Nanobody variants against a YbaB/EbfC family protein

Our target is a nucleoid-associated protein of the YbaB/EbfC family, from Mycobacteriales.

Here is its sequence: MLAEVDEQREQLRAAAQELNSATVEVTSTDRLVRVVVNARGMLTDLHIDPLALRRHRADQLATLIRNLVERADGELTSRRNQLVTAIVQDQGPHLRDLD

And here is the starting nanobody, numbered sequentially along the chain: EVQLVESGGGLVQPGGSLRLSCAASGRITSDDSMAWYRQAPGKGRELVAGIGGWGSTNYADSVKGRFTISRDNAKNTLYLQMNSLRPEDTAVYYCVALIPLPPGARPGGIKLEDYWGQGTLVTVSS

Computed backbone of the complex, before any changes:
Amino acid sequence: MLAEVDEQREQLRAAAQELNSATVEVTSTDRLVRVVVNARGMLTDLHIDPLALRRHRADQLATLIRNLVERADGELTSRRNQLVTAIVQDQGPHLRDLD
Amino acid sequence: EVQLVESGGGLVQPGGSLRLSCAASGRITSDDSMAWYRQAPGKGRELVAGIGGWGSTNYADSVKGRFTISRDNAKNTLYLQMNSLRPEDTAVYYCVALIPLPPGARPGGIKLEDYWGQGTLVTVSS
């Protein structure tokens, strides 16, 4: 029992650590803008289709890009926090999320 | 194809309540992150509430204790229960989702598409 709990904890920690090295790519609904954010919240890639320049004023496009970056970073943070919460609260499985 | 359709907006008195609904279709599943954003006249879009694939929730400080996000996985529908409404809650409310790109894309990393509904207007008039 204790050895199995330790194995589960190690698996959850490894998953959280993999998220710390992951990137998140988010594409806008119209597929004209794409951002890539790393685990430190840094924007590491940005693609803007020229058609986006026809649809948006510069300030609108800047807001769109900022929102995509926030959503990408927020998603990675949320996934990491969910794993950390499971580790702290679940000293053994009390959510049967193995189905 | 992915669709997000909001409903439930309208005119309400301060202190009143509304419940927004967002019907999701296409590739959206209970594992996908969803949220409500709002945009007041002359302001940028801001997060109101989010819900993750495991049901974890988060709220903007301005709505904590008054708004509740929830999801009915059987109906694939996102809700926002808004209580104790104030004039500053007046905005167009958008349902949003982050969903995985279709298989076959480039390897490495988490790859998502950001989808937004067309919005529903909530007006809180004193």
């Amino acid at each position: 029992m204790l050895a199995e709990v330790d194995e589960q904890r190690e698996q959850l920690r490894a998953a959280a650590q993999e998220l710390n090295s992951a990137t998140v790519e988010v594409t806008s609904t119209d597929r004209l803008v794409r951002v890539v954010v790393n685990a430190r919240g840094m924007l590491t890639d940005l693609h803007i289709d020229p058609l986006a320049l026809r649809r948006h004023r510069a300030d609108q496009l800047a807001t769109l890009i900022r929102n995509l970056v926030e959503r990408a970073d927020g998603e990675l943070t949320s996934r990491r926090n969910q794993l950390v919460t499971a580790i702290v609260q679940d000293q053994g499985p009390h959510l049967r999320d193995l189905d | 194809e992915v669709q997000l359709v909001e409903s439930g907006g309208g005119l309400v008195q301060p202190g009143g309540s509304l419940r927004l609904s967002c019907a999701a279709s296409g590739r959206i599943t209970s594992d996908d992150s969803m949220a409500w954003y709002r945009q007041a006249p002359g302001k940028g879009r801001e997060l109101v509430a989010g819900i993750g694939g495991w049901g974890s929730t988060n709220y903007a400080d301005s709505v904590k204790g008054r708004f509740t996000i929830s999801r009915d996985n059987a109906k694939n529908t996102l809700y926002l229960q808004m209580n104790s409404l104030r004039p500053e809650d007046t905005a167009v409310y958008y349902c949003v989702a982050l969903i995985p790109l279709p298989p076959g894309a480039r390897p490495g990393g988490i790859k998502l598409e950001d989808y937004w509904g067309q919005g529903t207007l909530v007006t809180v008039s004193s």

Every structure and binding outcome here is a computed prediction, and none comes from an assay.

We begin with two changes in the binder's CDR3, Ala105Pro and Lys111Arg. Ala105 has no lasting contact, while Lys111 forms a salt bridge with target Glu25. Modelled in the complex, this candidate seems no different as a binder, so we keep the starting design. Proline stays clear of the target, and arginine makes the same bridge, so either positive side chain apparently serves.

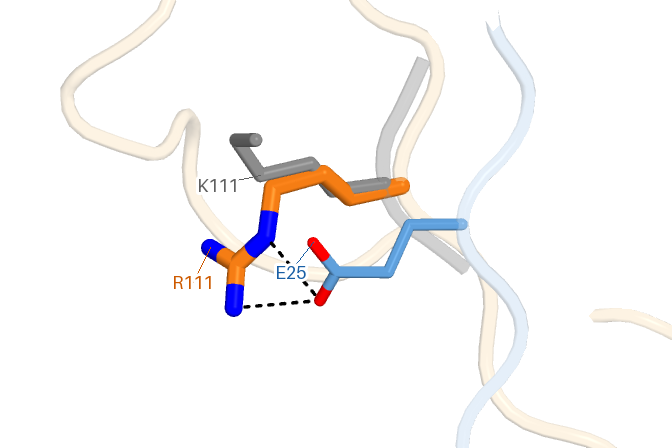
Lys111Arg beside target Glu25, with the old side chain gray, the new one orange and the target blue. In every panel, a dashed line is a polar contact in that particular model; the discussion ignores those that don't recur across predictions.

Next is Gly108Asn, at a CDR3 position with no regular target partner. This candidate is predicted to bind less avidly than the start. Asparagine finds no partner either, and although binder Tyr37 gains a hydrogen bond to target Glu70, the contacts don't explain the decline.

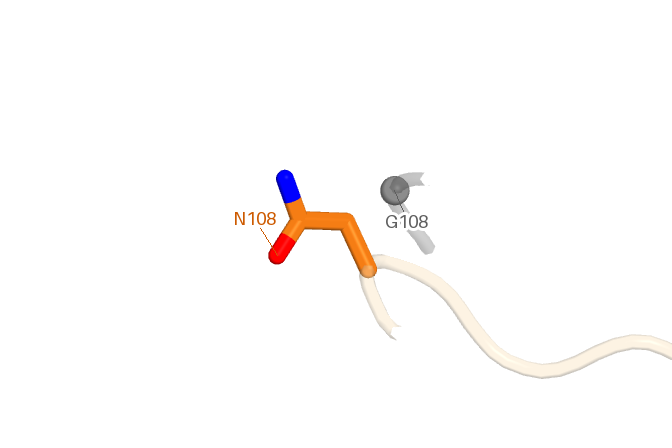
Gly108Asn, with no target residue near enough to draw.

In CDR2, Trp54Gly removes a ring that rests against target Gln82. With glycine installed, the binder is predicted to be far inferior. No reliable bound arrangement emerges, so we can only infer that this particular design depends on the tryptophan to settle into place.

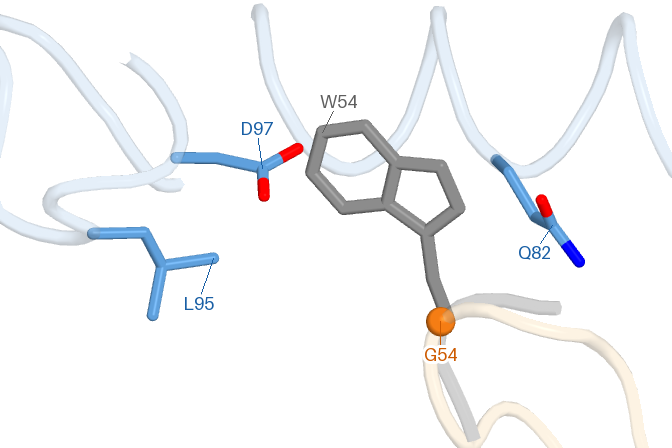
Trp54Gly, laid onto the starting pose near target Gln82, Leu95 and Asp97.

Now consider Leu112His in CDR3. The leucine's backbone pairs with target Glu25 and Thr27, as neighbouring strands do, and it also leans on target Glu75. The modelled variant looks a much weaker binder, with no dependable placement. A rigid, polar ring may fit poorly where leucine lies beside the target's strand.

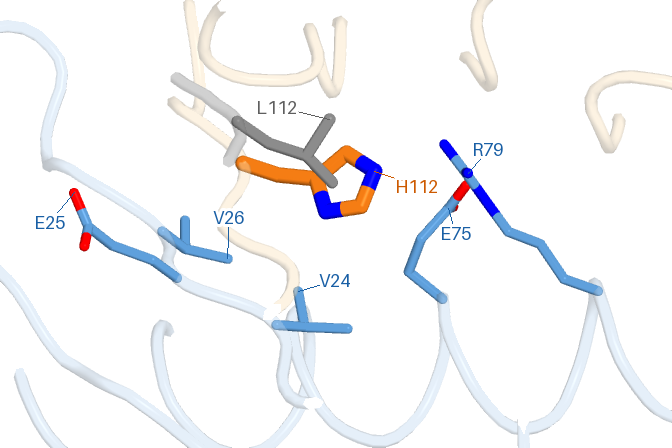
Leu112His, laid onto the starting pose near target Val24, Glu25, Val26, Glu75 and Arg79.

Trp54Lys and Lys111Tyr together replace the ring on target Gln82 and the charge paired with target Glu25. This candidate is expected to bind far less avidly than the start. Its position on the target is uncertain, and lost packing, lost charge or both could be responsible.

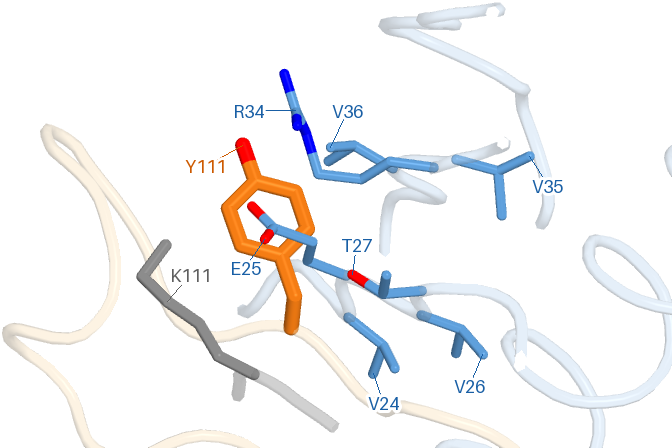
Lys111Tyr, laid onto the starting pose near target Glu25, Thr27 and Arg34.

Asp114Ser alters a CDR3 residue whose backbone bonds to target Thr27 and Thr29, and which touches target Leu68 and forms a salt bridge with Arg71. With serine installed, we expect a greatly inferior binder. No convincing complex forms, plausibly because a short, neutral side chain cannot balance the arginine's charge.

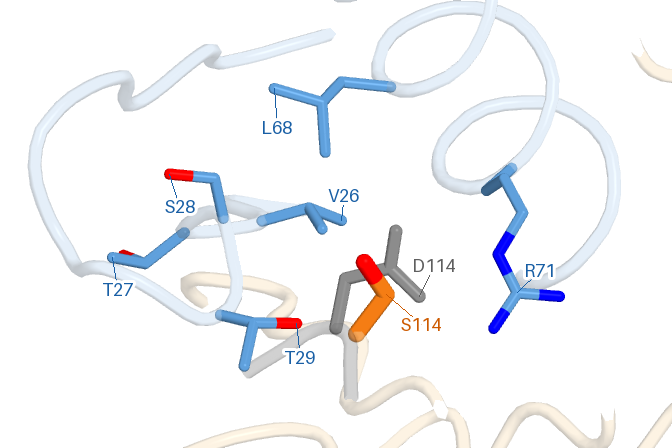
Asp114Ser, laid onto the starting pose near target Thr27, Thr29, Leu68 and Arg71.

Staying in CDR3, Arg106Lys and Glu113Asp change residues that form salt bridges with target Glu25 and Arg31, respectively. In the model, this pair appears to bind much more weakly, and it cannot be placed with confidence. Both charges survive, so reach or shape may matter, though we cannot say at which position.

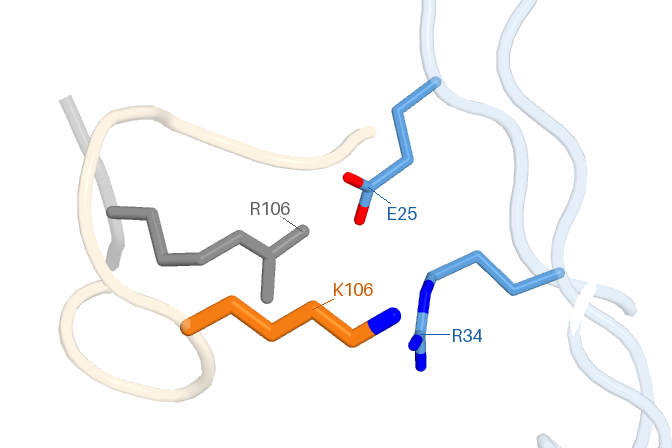
Arg106Lys, laid onto the starting pose near target Glu25 and Arg34.

Still working from the start, we combine Lys111Arg with Glu113Gln, again altering partners of target Glu25 and Arg31. This candidate is predicted to bind more avidly, and it becomes the best design so far. Arg111 keeps its salt bridge. Gln113 gives up the charge pair, but hydrogen bonds to the backbone of target Thr27 and Ser28 and lies against Thr27 and Arg31. An amide can donate hydrogen bonds that a carboxylate cannot, which may help, although neither change is tested alone.

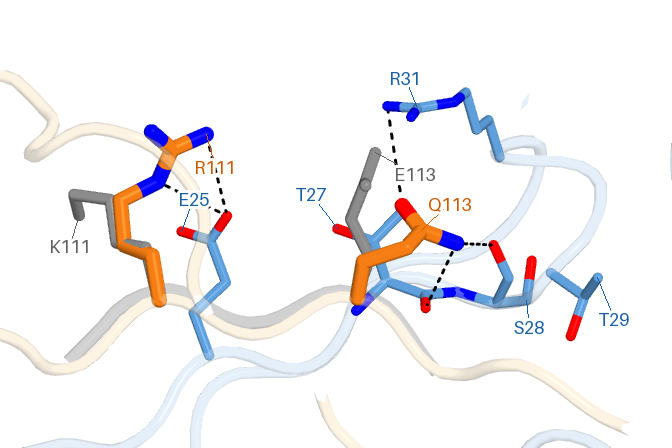
Glu113Gln and Lys111Arg with target Glu25, Thr27, Ser28, Thr29 and Arg31.

To that design we add Gly109Thr, where the CDR3 glycine only grazes target Thr23. With threonine installed, the binder is predicted to be superior, and we carry it forward. Thr109 hydrogen bonds to target Thr23 and rests on Glu25, while binder Gly108 gains a backbone bond to that same Thr23. Threonine favors extended backbones, so it probably helps lengthen the strand pairing.

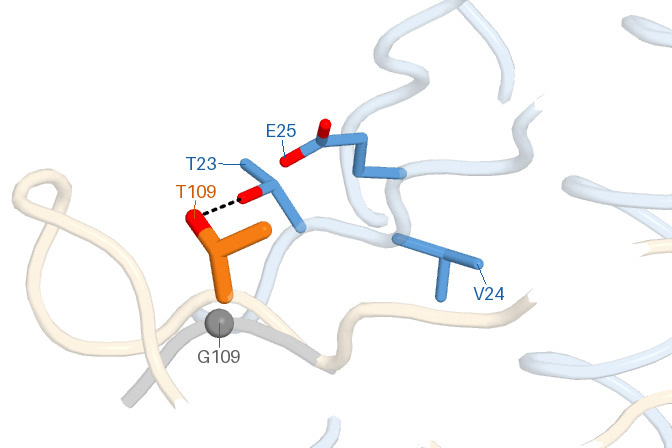
Gly109Thr beside target Thr23, Val24 and Glu25.

Next come Trp54Ala and Asp114Trp. In the best design so far, Trp54 contacts target Gln82, Leu83, Pro93, His94 and Asp97, while Asp114 still pairs with target Arg71. The modelled candidate seems a far weaker binder, without a trustworthy pose. A bulky neutral ring in place of the acid is a plausible cause, but we cannot separate the two changes.

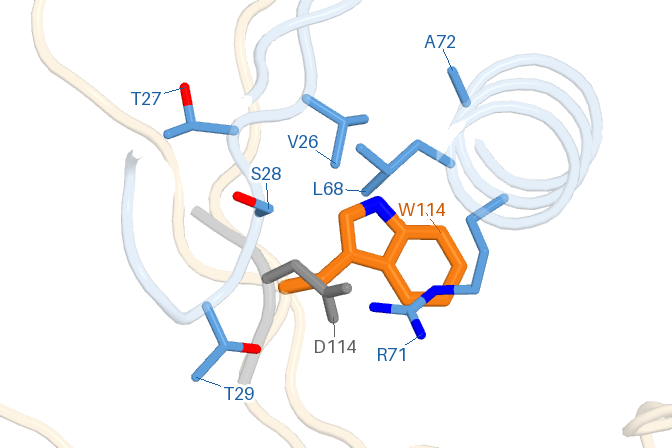
Asp114Trp, laid onto the earlier design's pose near target Thr27, Thr29, Leu68 and Arg71.

Asp114Glu lengthens that same partner of target Arg71 by one carbon. This candidate is expected to bind about as well as the best design so far, so aspartate stays. Glutamate retains the salt bridge and the backbone bonds to target Thr27 and Thr29, suggesting that charge matters more here than exact length.

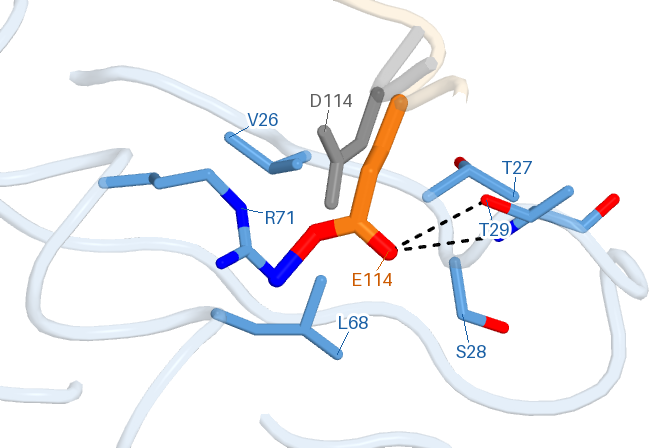
Asp114Glu with target Thr27, Ser28, Thr29 and Arg71.

Ile110Leu changes a CDR3 residue that nestles against target Val24 and Arg79 and pairs its backbone with Thr23 and Glu25. With leucine installed, we expect an equivalent binder, and we keep isoleucine. All those contacts persist, so the site seems to accept either hydrophobic shape.

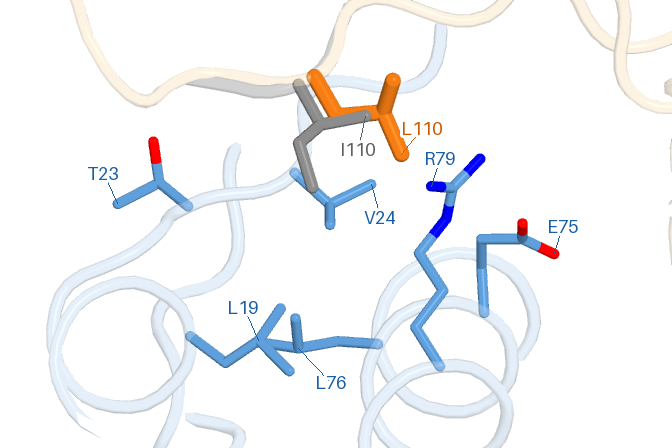
Ile110Leu among target Leu19, Thr23, Val24, Leu76 and Arg79.

Over in CDR1, Asp31Ser replaces an acid that just brushes target Arg96. As modelled, it seems no different in binding, and we leave it aside. Serine makes no persistent contact, which fits a position on the fringe of the interface.

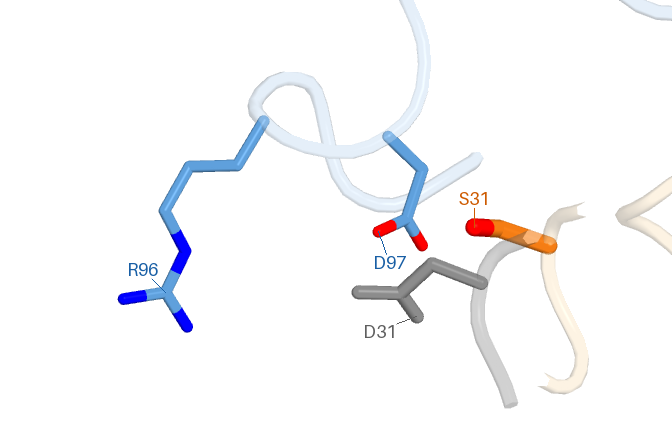
Asp31Ser near target Arg96 and Asp97.

Trp54Asn and Arg111Asn replace the ring lying on the target patch around Gln82 and the charge facing target Glu25. This candidate is predicted to bind less avidly than the best design so far. Asn54 touches and hydrogen bonds to Gln82, but Asn111 hardly reaches Glu25. The missing salt bridge may be the cost, though the changes are not separated.

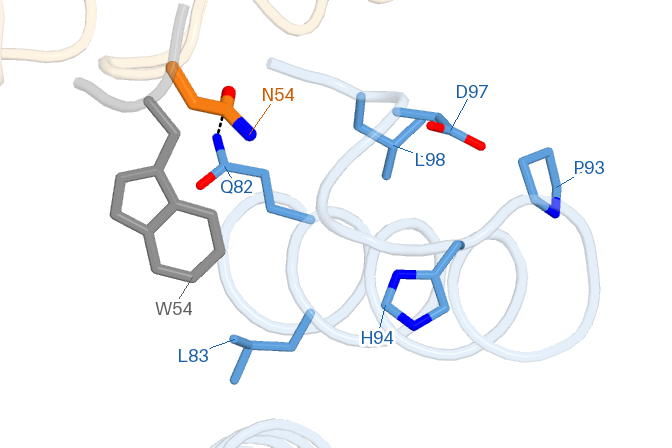
Trp54Asn near target Gln82, Leu83, Pro93, His94 and Asp97.

Now we pair Asp31Glu, near target Arg96, with Leu112Ile, where the leucine leans on target Glu75. With both installed, the binder is predicted to be markedly inferior. Glu31 has no stable contact. Ile112 keeps the backbone pairing but meets target Val26 instead of Glu75, and binder Glu1 loses a salt bridge to target Arg31. Given the histidine result, we may suspect that position 112 needs leucine's shape, without ruling out an effect of Glu31.

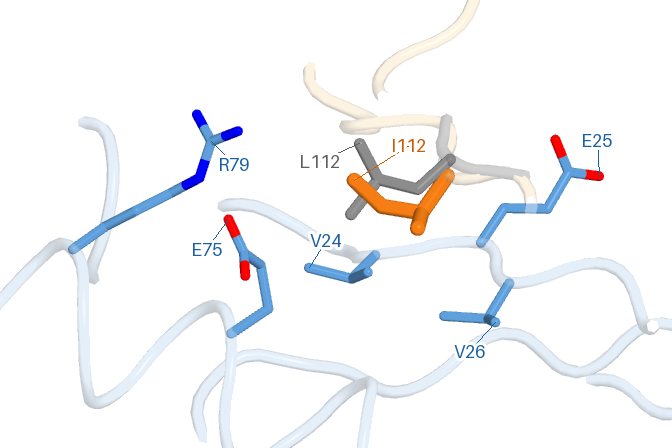
Leu112Ile with target Val24, Glu25, Val26, Glu75 and Arg79.

We return to Trp54Gly, now alongside Thr109, Arg111 and Gln113, removing the ring from the target patch around Gln82 and His94. Modelled in this setting, it seems a stronger binder, and we keep it. Glycine scarcely meets Gln82, but the binder's framework gains contacts: Tyr37 and Leu47 with target Glu70, and the Arg45 backbone with target Arg66. The same change was very damaging in the starting design. Perhaps the revised CDR3 now holds the binder in place, so losing the ring lets the framework settle against the target's helix.

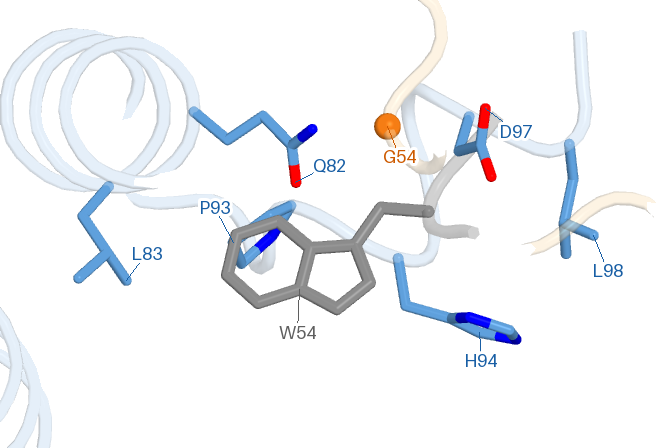
Trp54Gly near target Gln82, Leu83, Pro93, His94 and Asp97.

That candidate is the best overall. It carries Trp54Gly, Gly109Thr, Lys111Arg and Glu113Gln, and is predicted to bind far better than the start, with a confidently modelled interface.

Here is its sequence: EVQLVESGGGLVQPGGSLRLSCAASGRITSDDSMAWYRQAPGKGRELVAGIGGGGSTNYADSVKGRFTISRDNAKNTLYLQMNSLRPEDTAVYYCVALIPLPPGARPGTIRLQDYWGQGTLVTVSS

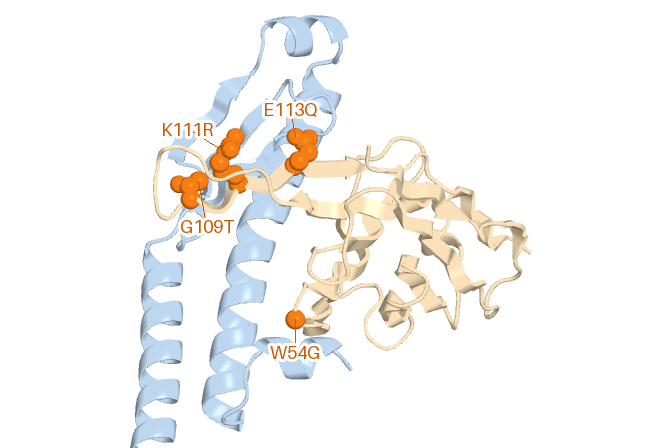
The final complex, with the target pale blue, the binder pale orange and side chains that differ from the start as orange spheres.

So what does this target want? The predictions favor a CDR3 whose residues 108 to 114 run along target Thr23 to Thr29, held by backbone hydrogen bonds. On the binder, they favor glycine at 108, threonine at 109, isoleucine or leucine at 110, and leucine at 112. They also favor a positive charge at 111 facing target Glu25, accompanied by glutamine at 113, and an acid at 114 facing target Arg71. Binder Tyr37, Val96 and Leu98 supply packing around that arginine.

They argue against asparagine at 108, histidine at 112 and loss of the acid at 114. Less directly, since these changes come paired with others, they argue against isoleucine at 112 and a neutral residue at 111. At position 54, they favor glycine over tryptophan only with the revised CDR3 in place.